# A minibinder on the helical face of acyl carrier protein

The surface this binder covers on acyl carrier protein from Bacillales is mostly helical. Valines and a methionine form a nonpolar patch, with lysines and arginines along its rim and neighboring serines at one end. The binder, a 94-residue miniprotein, meets it with helices 1 and 2.

Target sequence: MTQTHVLTPNFESFASAVAERLNLDAEKIQPDAFWVRDVGVSSVDIVKVVMLIRQKFGVKVPTTAAGKIKTVQDAFQLLEGAFA

Starting binder sequence: STFEERPVRVMERILDHPRPEVNRSRELTLTLAEVFQDVMEQEFGSAKAFENSLVNALENAAKKVKDPKVKKTLLKMAKLAKKLVKEEFADLNN

The predicted pose of the binder on its target:
């Protein structure tokens, strides 16, 4: 059924949403980038990513999973796994 | 913007305030992830109901955290929340 719009995340749409929400250069949002070291956000800014995943994609991120987010791919995999 | 988007914007504005003394705090990050997601799950009939829920959640979290810098930060966030709710909902006349 192609007429039903299910919000199925892909990395590009996720990275674009993150860049817009955190006011970042999208070029910094690479799968292997570490949020704090490479992207340059504070560890508290990871909360914004968790909130974005909840708000835009409807996925609640458990606290234990939030604590394991180190790279951009870590966050995307949590989102992607909820839709798999 | 819709009423439901305004609570998320308030919480994001709280996070935007620079806090270099706790910018690497795992305890603060985990606490806020839990508190803000719990608030986001609720539906609010008014700006005041949202304000009360967010402020109470931040103050209750401040009672439970171990690091005094995190506790102080959460209490400051609760005070900031009161100000930001008033600003974000100022154009709603009730």
């Amino acid at each position: 059924m192609t007429q039903t719009h299910v919000l199925t995340p892909n990395f590009e749409s996720f990275a674009s949403a993150v860049a817009e929400r955190l006011n970042l250069d999208a070029e910094k949002i690479q799968p292997d980038a570490f949020w704090v070291r490479d992207v340059g956000v504070s560890s508290v800014d990871i909360v914004k990513v968790v909130m974005l995943i909840r708000q835009k994609f409807g996925v609640k991120v458990p606290t234990t999973a939030a604590g394991k987010i180190k790279t951009v791919q870590d966050a995307f995999q949590l989102l992607e796994g909820a839709f798999a | 913007s819709t009423f439901e988007e305004r609570p998320v914007r308030v919480m994001e504005r709280i996070l935007d305030h620079p806090r270099p003394e706790v910018n690497r705090s795992r305890e603060l990050t985990l606490t806020l992830a839990e508190v803000f997601q719990d608030v986001m799950e609720q539906e609010f009939g008014s700006a005041k109901a949202f304000e009360n829920s967010l402020v109470n959640a931040l103050e209750n979290a401040a009672k439970k955290v171990k690091d005094p810098k995190v506790k102080k930060t959460l209490l400051k966030m609760a005070k900031l929340a009161k100000k930001l709710v008033k600003e974000e909902f100022a154009d709603l006349n009730n």

The structures and all effects on binding are a prediction model's estimates, presumably sensible but never measured. Each variant is made from the working design, the best so far, and compared with it. Substitutions are always in the binder.

## The nonpolar patch

What do Glu5→Ala, Leu15→Arg and Ser25→Lys do together? Binder Leu15 rests against target Val47 and Lys48, while Ser25 grazes target Ser43 and Glu5 has no lasting partner.

Computed binding drops sharply, and the model cannot place the binder reliably. A positive charge beside a valine and a lysine is a plausible cause, but the three substitutions are not tested separately.

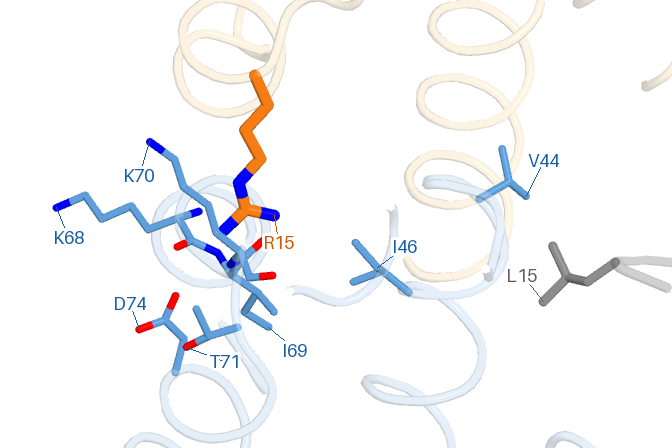
Leu15→Arg, overlaid on the earlier pose, with target residues including Val44 and Ile46 in blue, the old side chain in gray and the new one in orange. The close-ups each come from a single predicted structure, whose polar contacts are dashed; the text goes by what most predictions agree on, which may be fewer bonds.

How does Met40→Gln fare? The binder's methionine lies against target Met51, Arg54 and Gln55.

The variant is less likely to bind, by the model. Glutamine still meets target Met51 and Arg54 and hydrogen-bonds to the Met51 backbone, but leaves Gln55. Elsewhere, packing grows at target Val44 and is lost at Val61 and Ala66, so the losses may outweigh the gains.

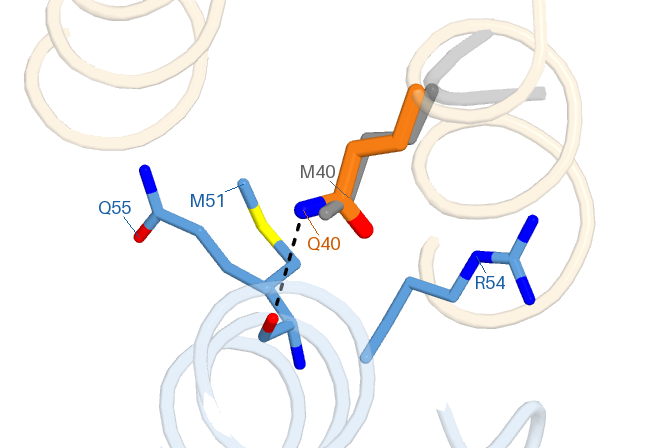
Met40→Gln beside target Met51, Arg54 and Gln55.

## Where helix 1 gives way to helix 2

What follows from Arg24→Met? The binder's arginine only brushes target Val36 and Ser43.

Computed binding goes up, and Met24 joins the working design. It settles against target Ser43 and Val44, and its backbone hydrogen-bonds to Ser43 as binder Asn23 loses such a bond. A flexible, uncharged side chain probably fits better beside the valine.

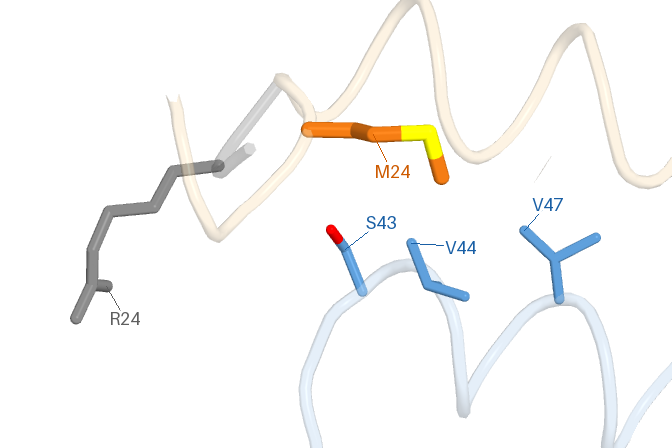
Arg24→Met near target Ser43, Val44 and Val47, with the old binder overlaid on the new pose.

Does Arg26→Lys, which keeps the charge, make a difference? The binder's arginine lies against target Gly67 and hydrogen-bonds to its backbone.

Predicted binding is about the same, so Arg26 stays. Lysine hardly reaches target Gly67, which suggests that this hydrogen bond contributes little.

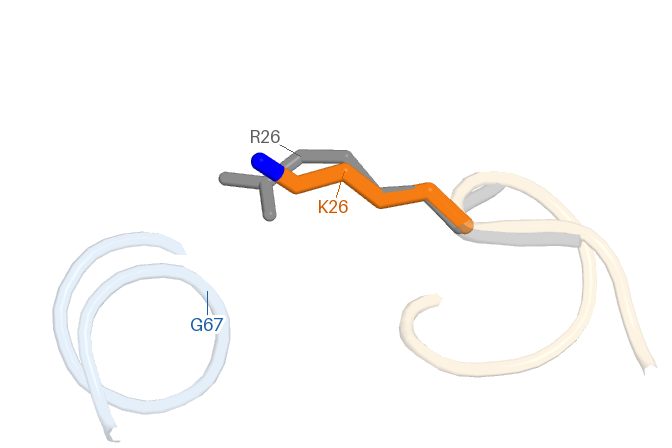
Arg26→Lys beside target Gly67.

What about Leu32→Glu? In the working design, this leucine touches target Val47 only lightly.

The model makes this variant far less likely to bind. Glutamate presses against target Val47, while binder Met24 loses its hydrogen bond and packing at target Gly67 falls away. The likely cost is taking a charged group out of water and setting it against a nonpolar side chain.

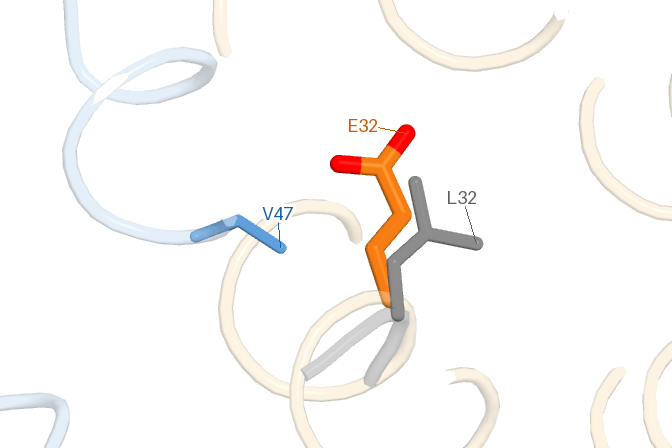
Leu32→Glu beside target Val47.

How does the site respond to Met24→Tyr? The binder's methionine contacts target Ser43 and Val44, with a backbone hydrogen bond to the serine.

Computed binding goes down. Tyrosine merely skims target Ser43, and binder Asp16 ends up near the like charge of target Asp45. The rigid ring may be unable to follow the surface as methionine does.

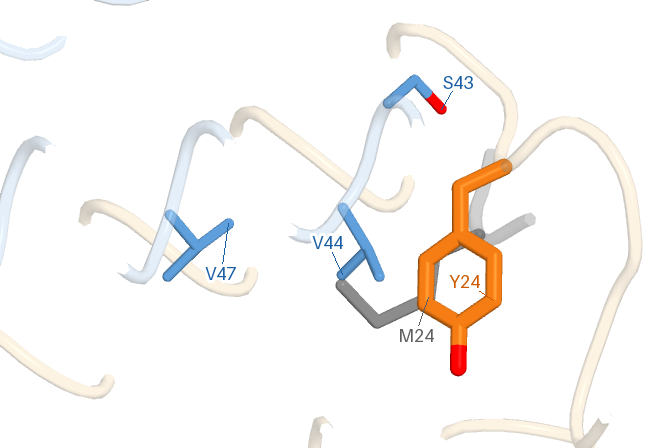
Met24→Tyr with target Ser43, Val44 and Val47.

What happens when Leu15→Thr, Met24→Val and Leu32→Phe are combined? Both binder leucines meet target Val47, Leu32 only lightly, and the methionine covers target Ser43 and Val44.

Binding becomes much less likely in the model, which finds no dependable arrangement for the complex. Threonine and valine branch close to the backbone, so they may lose reach and weaken the helix, while phenylalanine may crowd its neighbors. No single substitution can be blamed.

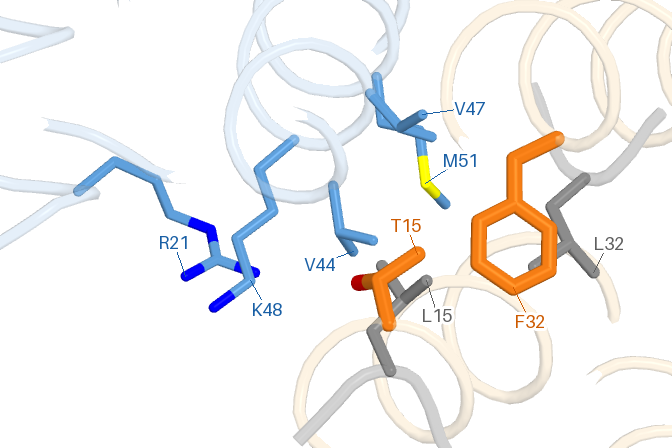
Leu15→Thr and Leu32→Phe with target residues including Val44, Val47 and Met51.

## The polar rim

Where do Glu12→Gln, Leu15→His and Glu34→Asp lead? Binder Glu12 forms a salt bridge with target Arg21, Leu15 sits on target Val47, and Glu34 grazes target Thr63.

Computed binding falls steeply, leaving no trustworthy pose to inspect. Removing a charge pair while making a nonpolar contact more polar could loosen helix 1 from the target.

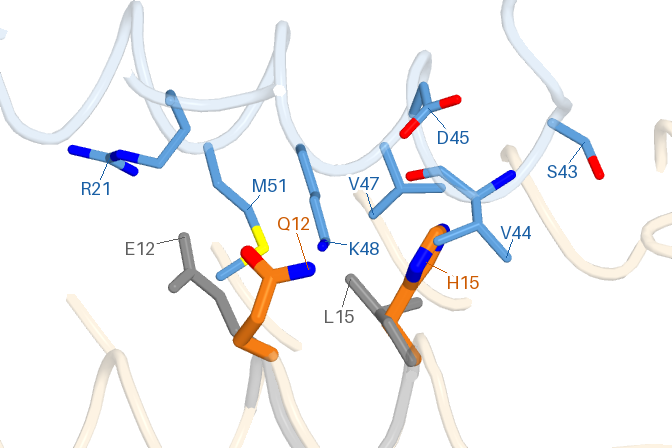
Leu15→His and Glu12→Gln, overlaid on the earlier pose, with target residues including Arg21, Val47 and Lys48.

What is the effect of Asp16→Val, Met24→Ile and Gln37→Ile? Binder Asp16 pairs with target Lys48, and Met24 meets target Ser43 and Val44. Binder Gln37 lies against target Val50 and Val61 and hydrogen-bonds to the latter's backbone.

This variant is far less likely to bind, by the model. Binder Val16 and Ile24 make only glancing contact, Ile37 keeps just target Val50, and Asp38 loses its salt bridge to target Lys60. Nonpolar side chains cannot replace the lost polar bonds, and new hydrogen bonds from binder Thr29 to target Ser43 apparently do not compensate.

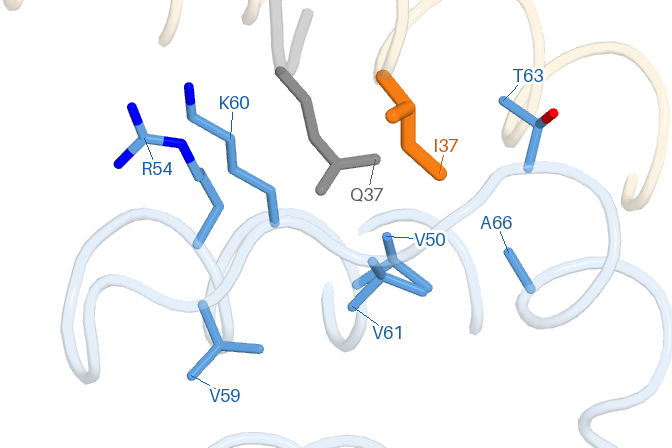
Gln37→Ile with target residues including Val50, Lys60 and Val61.

And Asn23→Tyr with Glu34→Ala and Asp38→Glu? Binder Asn23 brushes target Ser42 and Ser43, Glu34 grazes target Thr63, and Asp38 pairs with target Lys60.

Predicted binding declines. Tyrosine reaches target Ser42 and alanine stays marginal, but Glu38 loses the salt bridge despite keeping the charge. Binder Met24 also gives up its hydrogen bond and its contact with target Val44. Any of these losses might contribute.

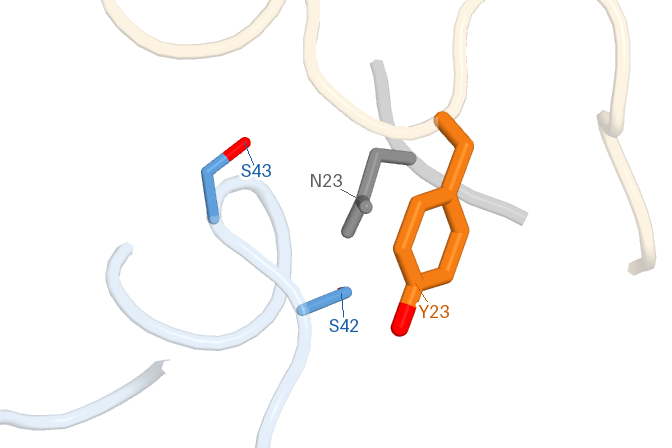
Asn23→Tyr beside target Ser42 and Ser43.

## The middle of helix 2

What does Ala33→Ile do? The binder's alanine scarcely reaches target Val47 and Val50.

The variant is more likely to bind, by the model, and Ile33 is carried forward. It nestles against target Val47, Val50 and Ala66, probably filling nonpolar space that alanine leaves open. That seems to outweigh the loss of binder Met24's hydrogen bond and some packing by binder Leu30.

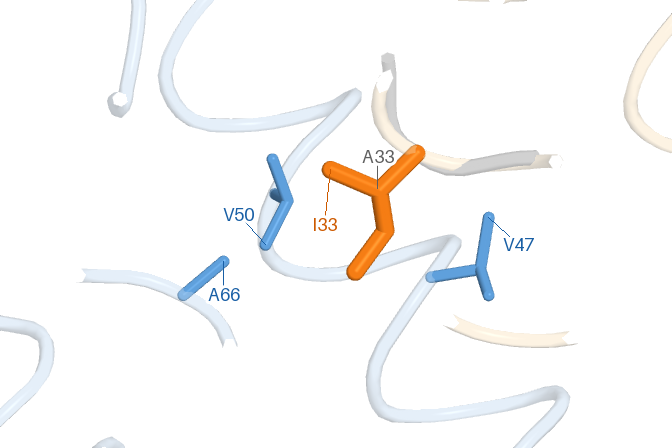
Ala33→Ile among target Val47, Val50 and Ala66.

How do Glu12→Ile, Arg26→Asp and Phe36→Asp play out? Binder Glu12 pairs with target Arg21, Arg26 bonds to the backbone of target Gly67, and Phe36 leans on target Met51.

Computed binding goes down a long way, and the binder's placement becomes uncertain. Losing the salt bridge and putting a charge against methionine are both plausible causes.

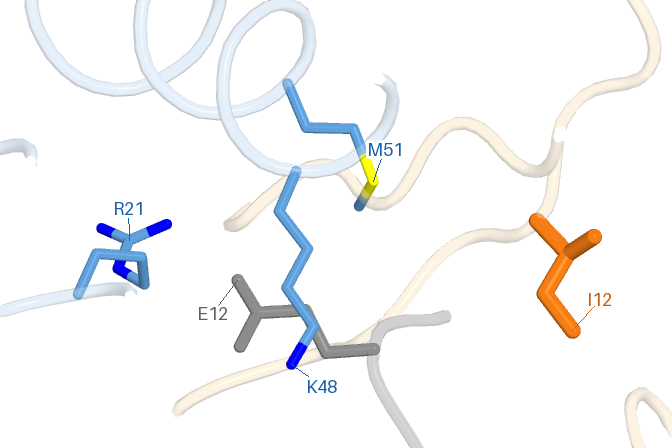
Glu12→Ile, overlaid on the earlier pose, with target Arg21, Lys48 and Met51.

## The ends and flanks of the site

Does Asn23→Asp matter? At this stage the binder's asparagine has no consistent contact with the target.

Computed binding is essentially unchanged, and the substitution is not kept. Aspartate finds no steady partner either, which presumably explains the result.

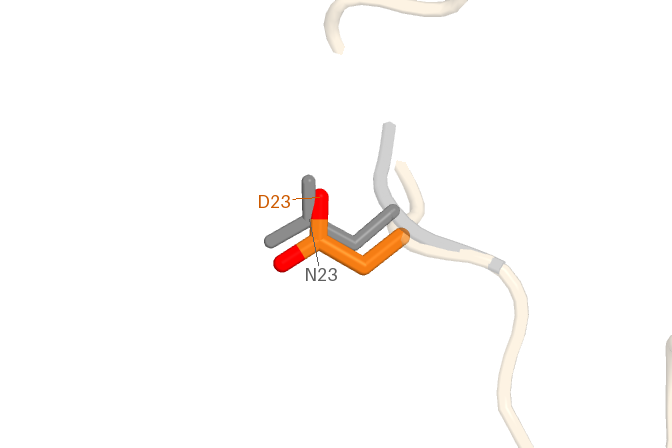
Asn23→Asp, with no target residue near enough to draw.

What if Pro18→Tyr, Asn23→Asp and Met40→Gln come together? Binder Pro18 and Asn23 have no stable target contacts, while Met40 lies against target Met51, Arg54 and Gln55.

Computed binding rises, and all three enter the working design. Binder Asp23 now hydrogen-bonds to target Ser42 and the backbone of Ser43 and Val44. These begin a helix, where exposed backbone NH groups generally suit a negative charge. Binder Arg19 gains a hydrogen bond to target Ser42, packing against Val44 and a salt bridge with Asp45. Binder Gln40 again bonds to the backbone of target Met51.

Tried alone on earlier designs, Asn23→Asp is neutral and Met40→Gln is unfavorable. Binder Tyr18 has no steady target contact, but removing proline may let helix 1 reposition its neighbors. That is an inference, and the gain belongs to the combination.

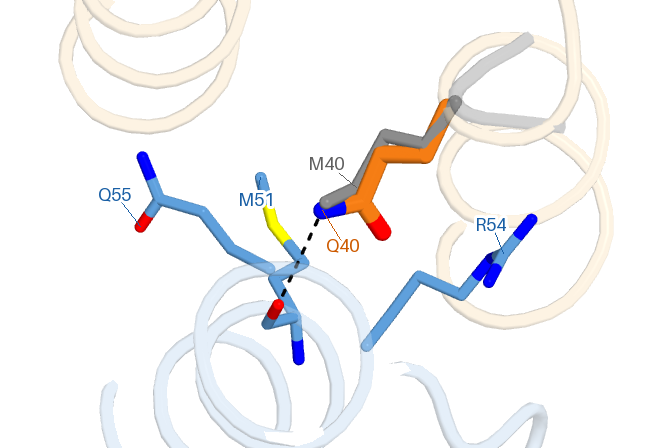
Met40→Gln with target Met51, Arg54 and Gln55.

What comes of Glu41→Ala? The binder's glutamate lies along target Lys60 and forms a salt bridge with it.

The model finds binding about equally likely, and Glu41 remains. Alanine only grazes target Arg54. The bridge may be dispensable because binder Asp38 also pairs with target Lys60.

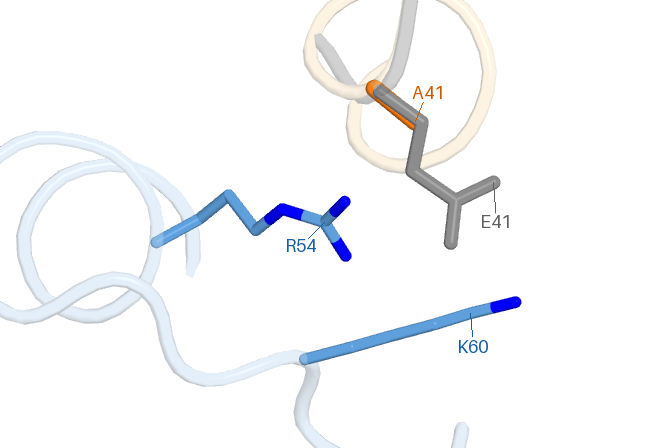
Glu41→Ala near target Arg54 and Lys60.

How do Leu15→Phe, Asp16→Glu and Phe36→His compare? The original binder residues contact target Val47, Lys48 and Met51, respectively.

Computed binding holds roughly level, so the working design is unchanged. Phenylalanine covers target Val47 and Met51, and histidine meets target Met51 and Arg54. Glutamate keeps the bridge to target Lys48 but approaches the like charge of Asp45. The added packing may be offset by that repulsion, by reduced packing from binder Gln37 and by the loss of binder Asp38's salt bridge.

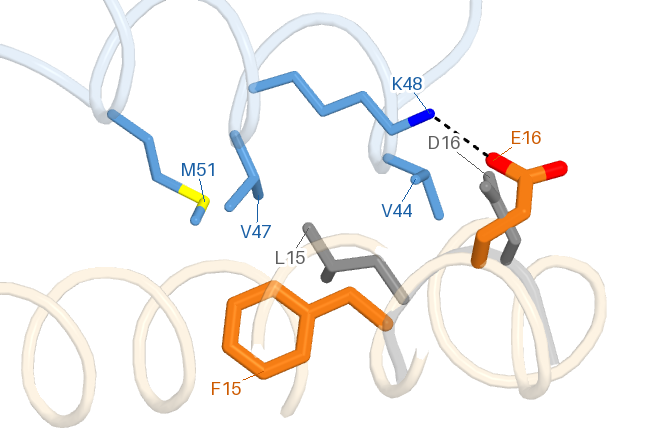
Leu15→Phe and Asp16→Glu with target Val44, Val47, Lys48 and Met51.

## The whole interface

The best design carries Pro18→Tyr, Asn23→Asp, Arg24→Met, Ala33→Ile and Met40→Gln. By the model, it is far more likely to bind than the starting design, and its interface is predicted with confidence.

Final binder sequence: STFEERPVRVMERILDHYRPEVDMSRELTLTLIEVFQDVQEQEFGSAKAFENSLVNALENAAKKVKDPKVKKTLLKMAKLAKKLVKEEFADLNN

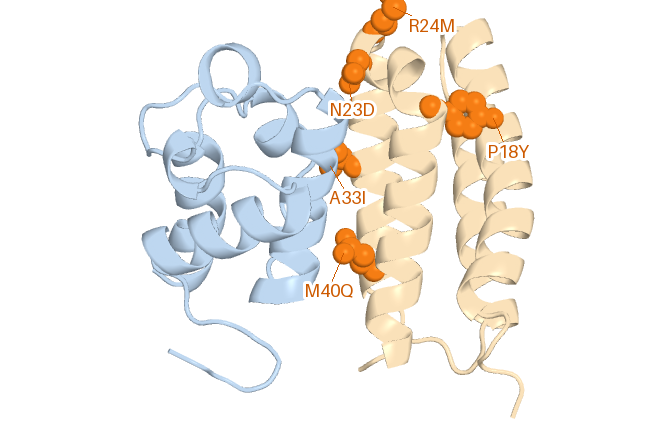
The final complex, with the target in pale blue, the binder in pale orange and side chains that differ from the start as orange spheres.

The predictions favor nonpolar cover over target Val47 and Met51, supplied by binder Met11, Leu15, Ile33 and Phe36. Isoleucine at binder position 33 and methionine at 24 each help as single substitutions, although Met24 is no longer a main contact in the final complex. Position 15 appears to need a sizable nonpolar side chain, though it is only changed alongside other positions.

Around this center, the model favors matched polar groups: binder Glu12, Asp16 and Asp38 opposite target Arg21, Lys48 and Lys60, and binder Gln37 at the backbone of target Val61. Binder Asp23 and Arg19 engage the serine end of the site when Asp23 arrives with Tyr18 and Gln40. Binder positions 26 and 41 tolerate lysine and alanine, respectively.

The predictions argue against glutamate at binder position 32, tyrosine at 24 and glutamine at 40 on its own. They also disfavor combinations that make position 15 polar or strip the acidic side chains from positions 12 or 16.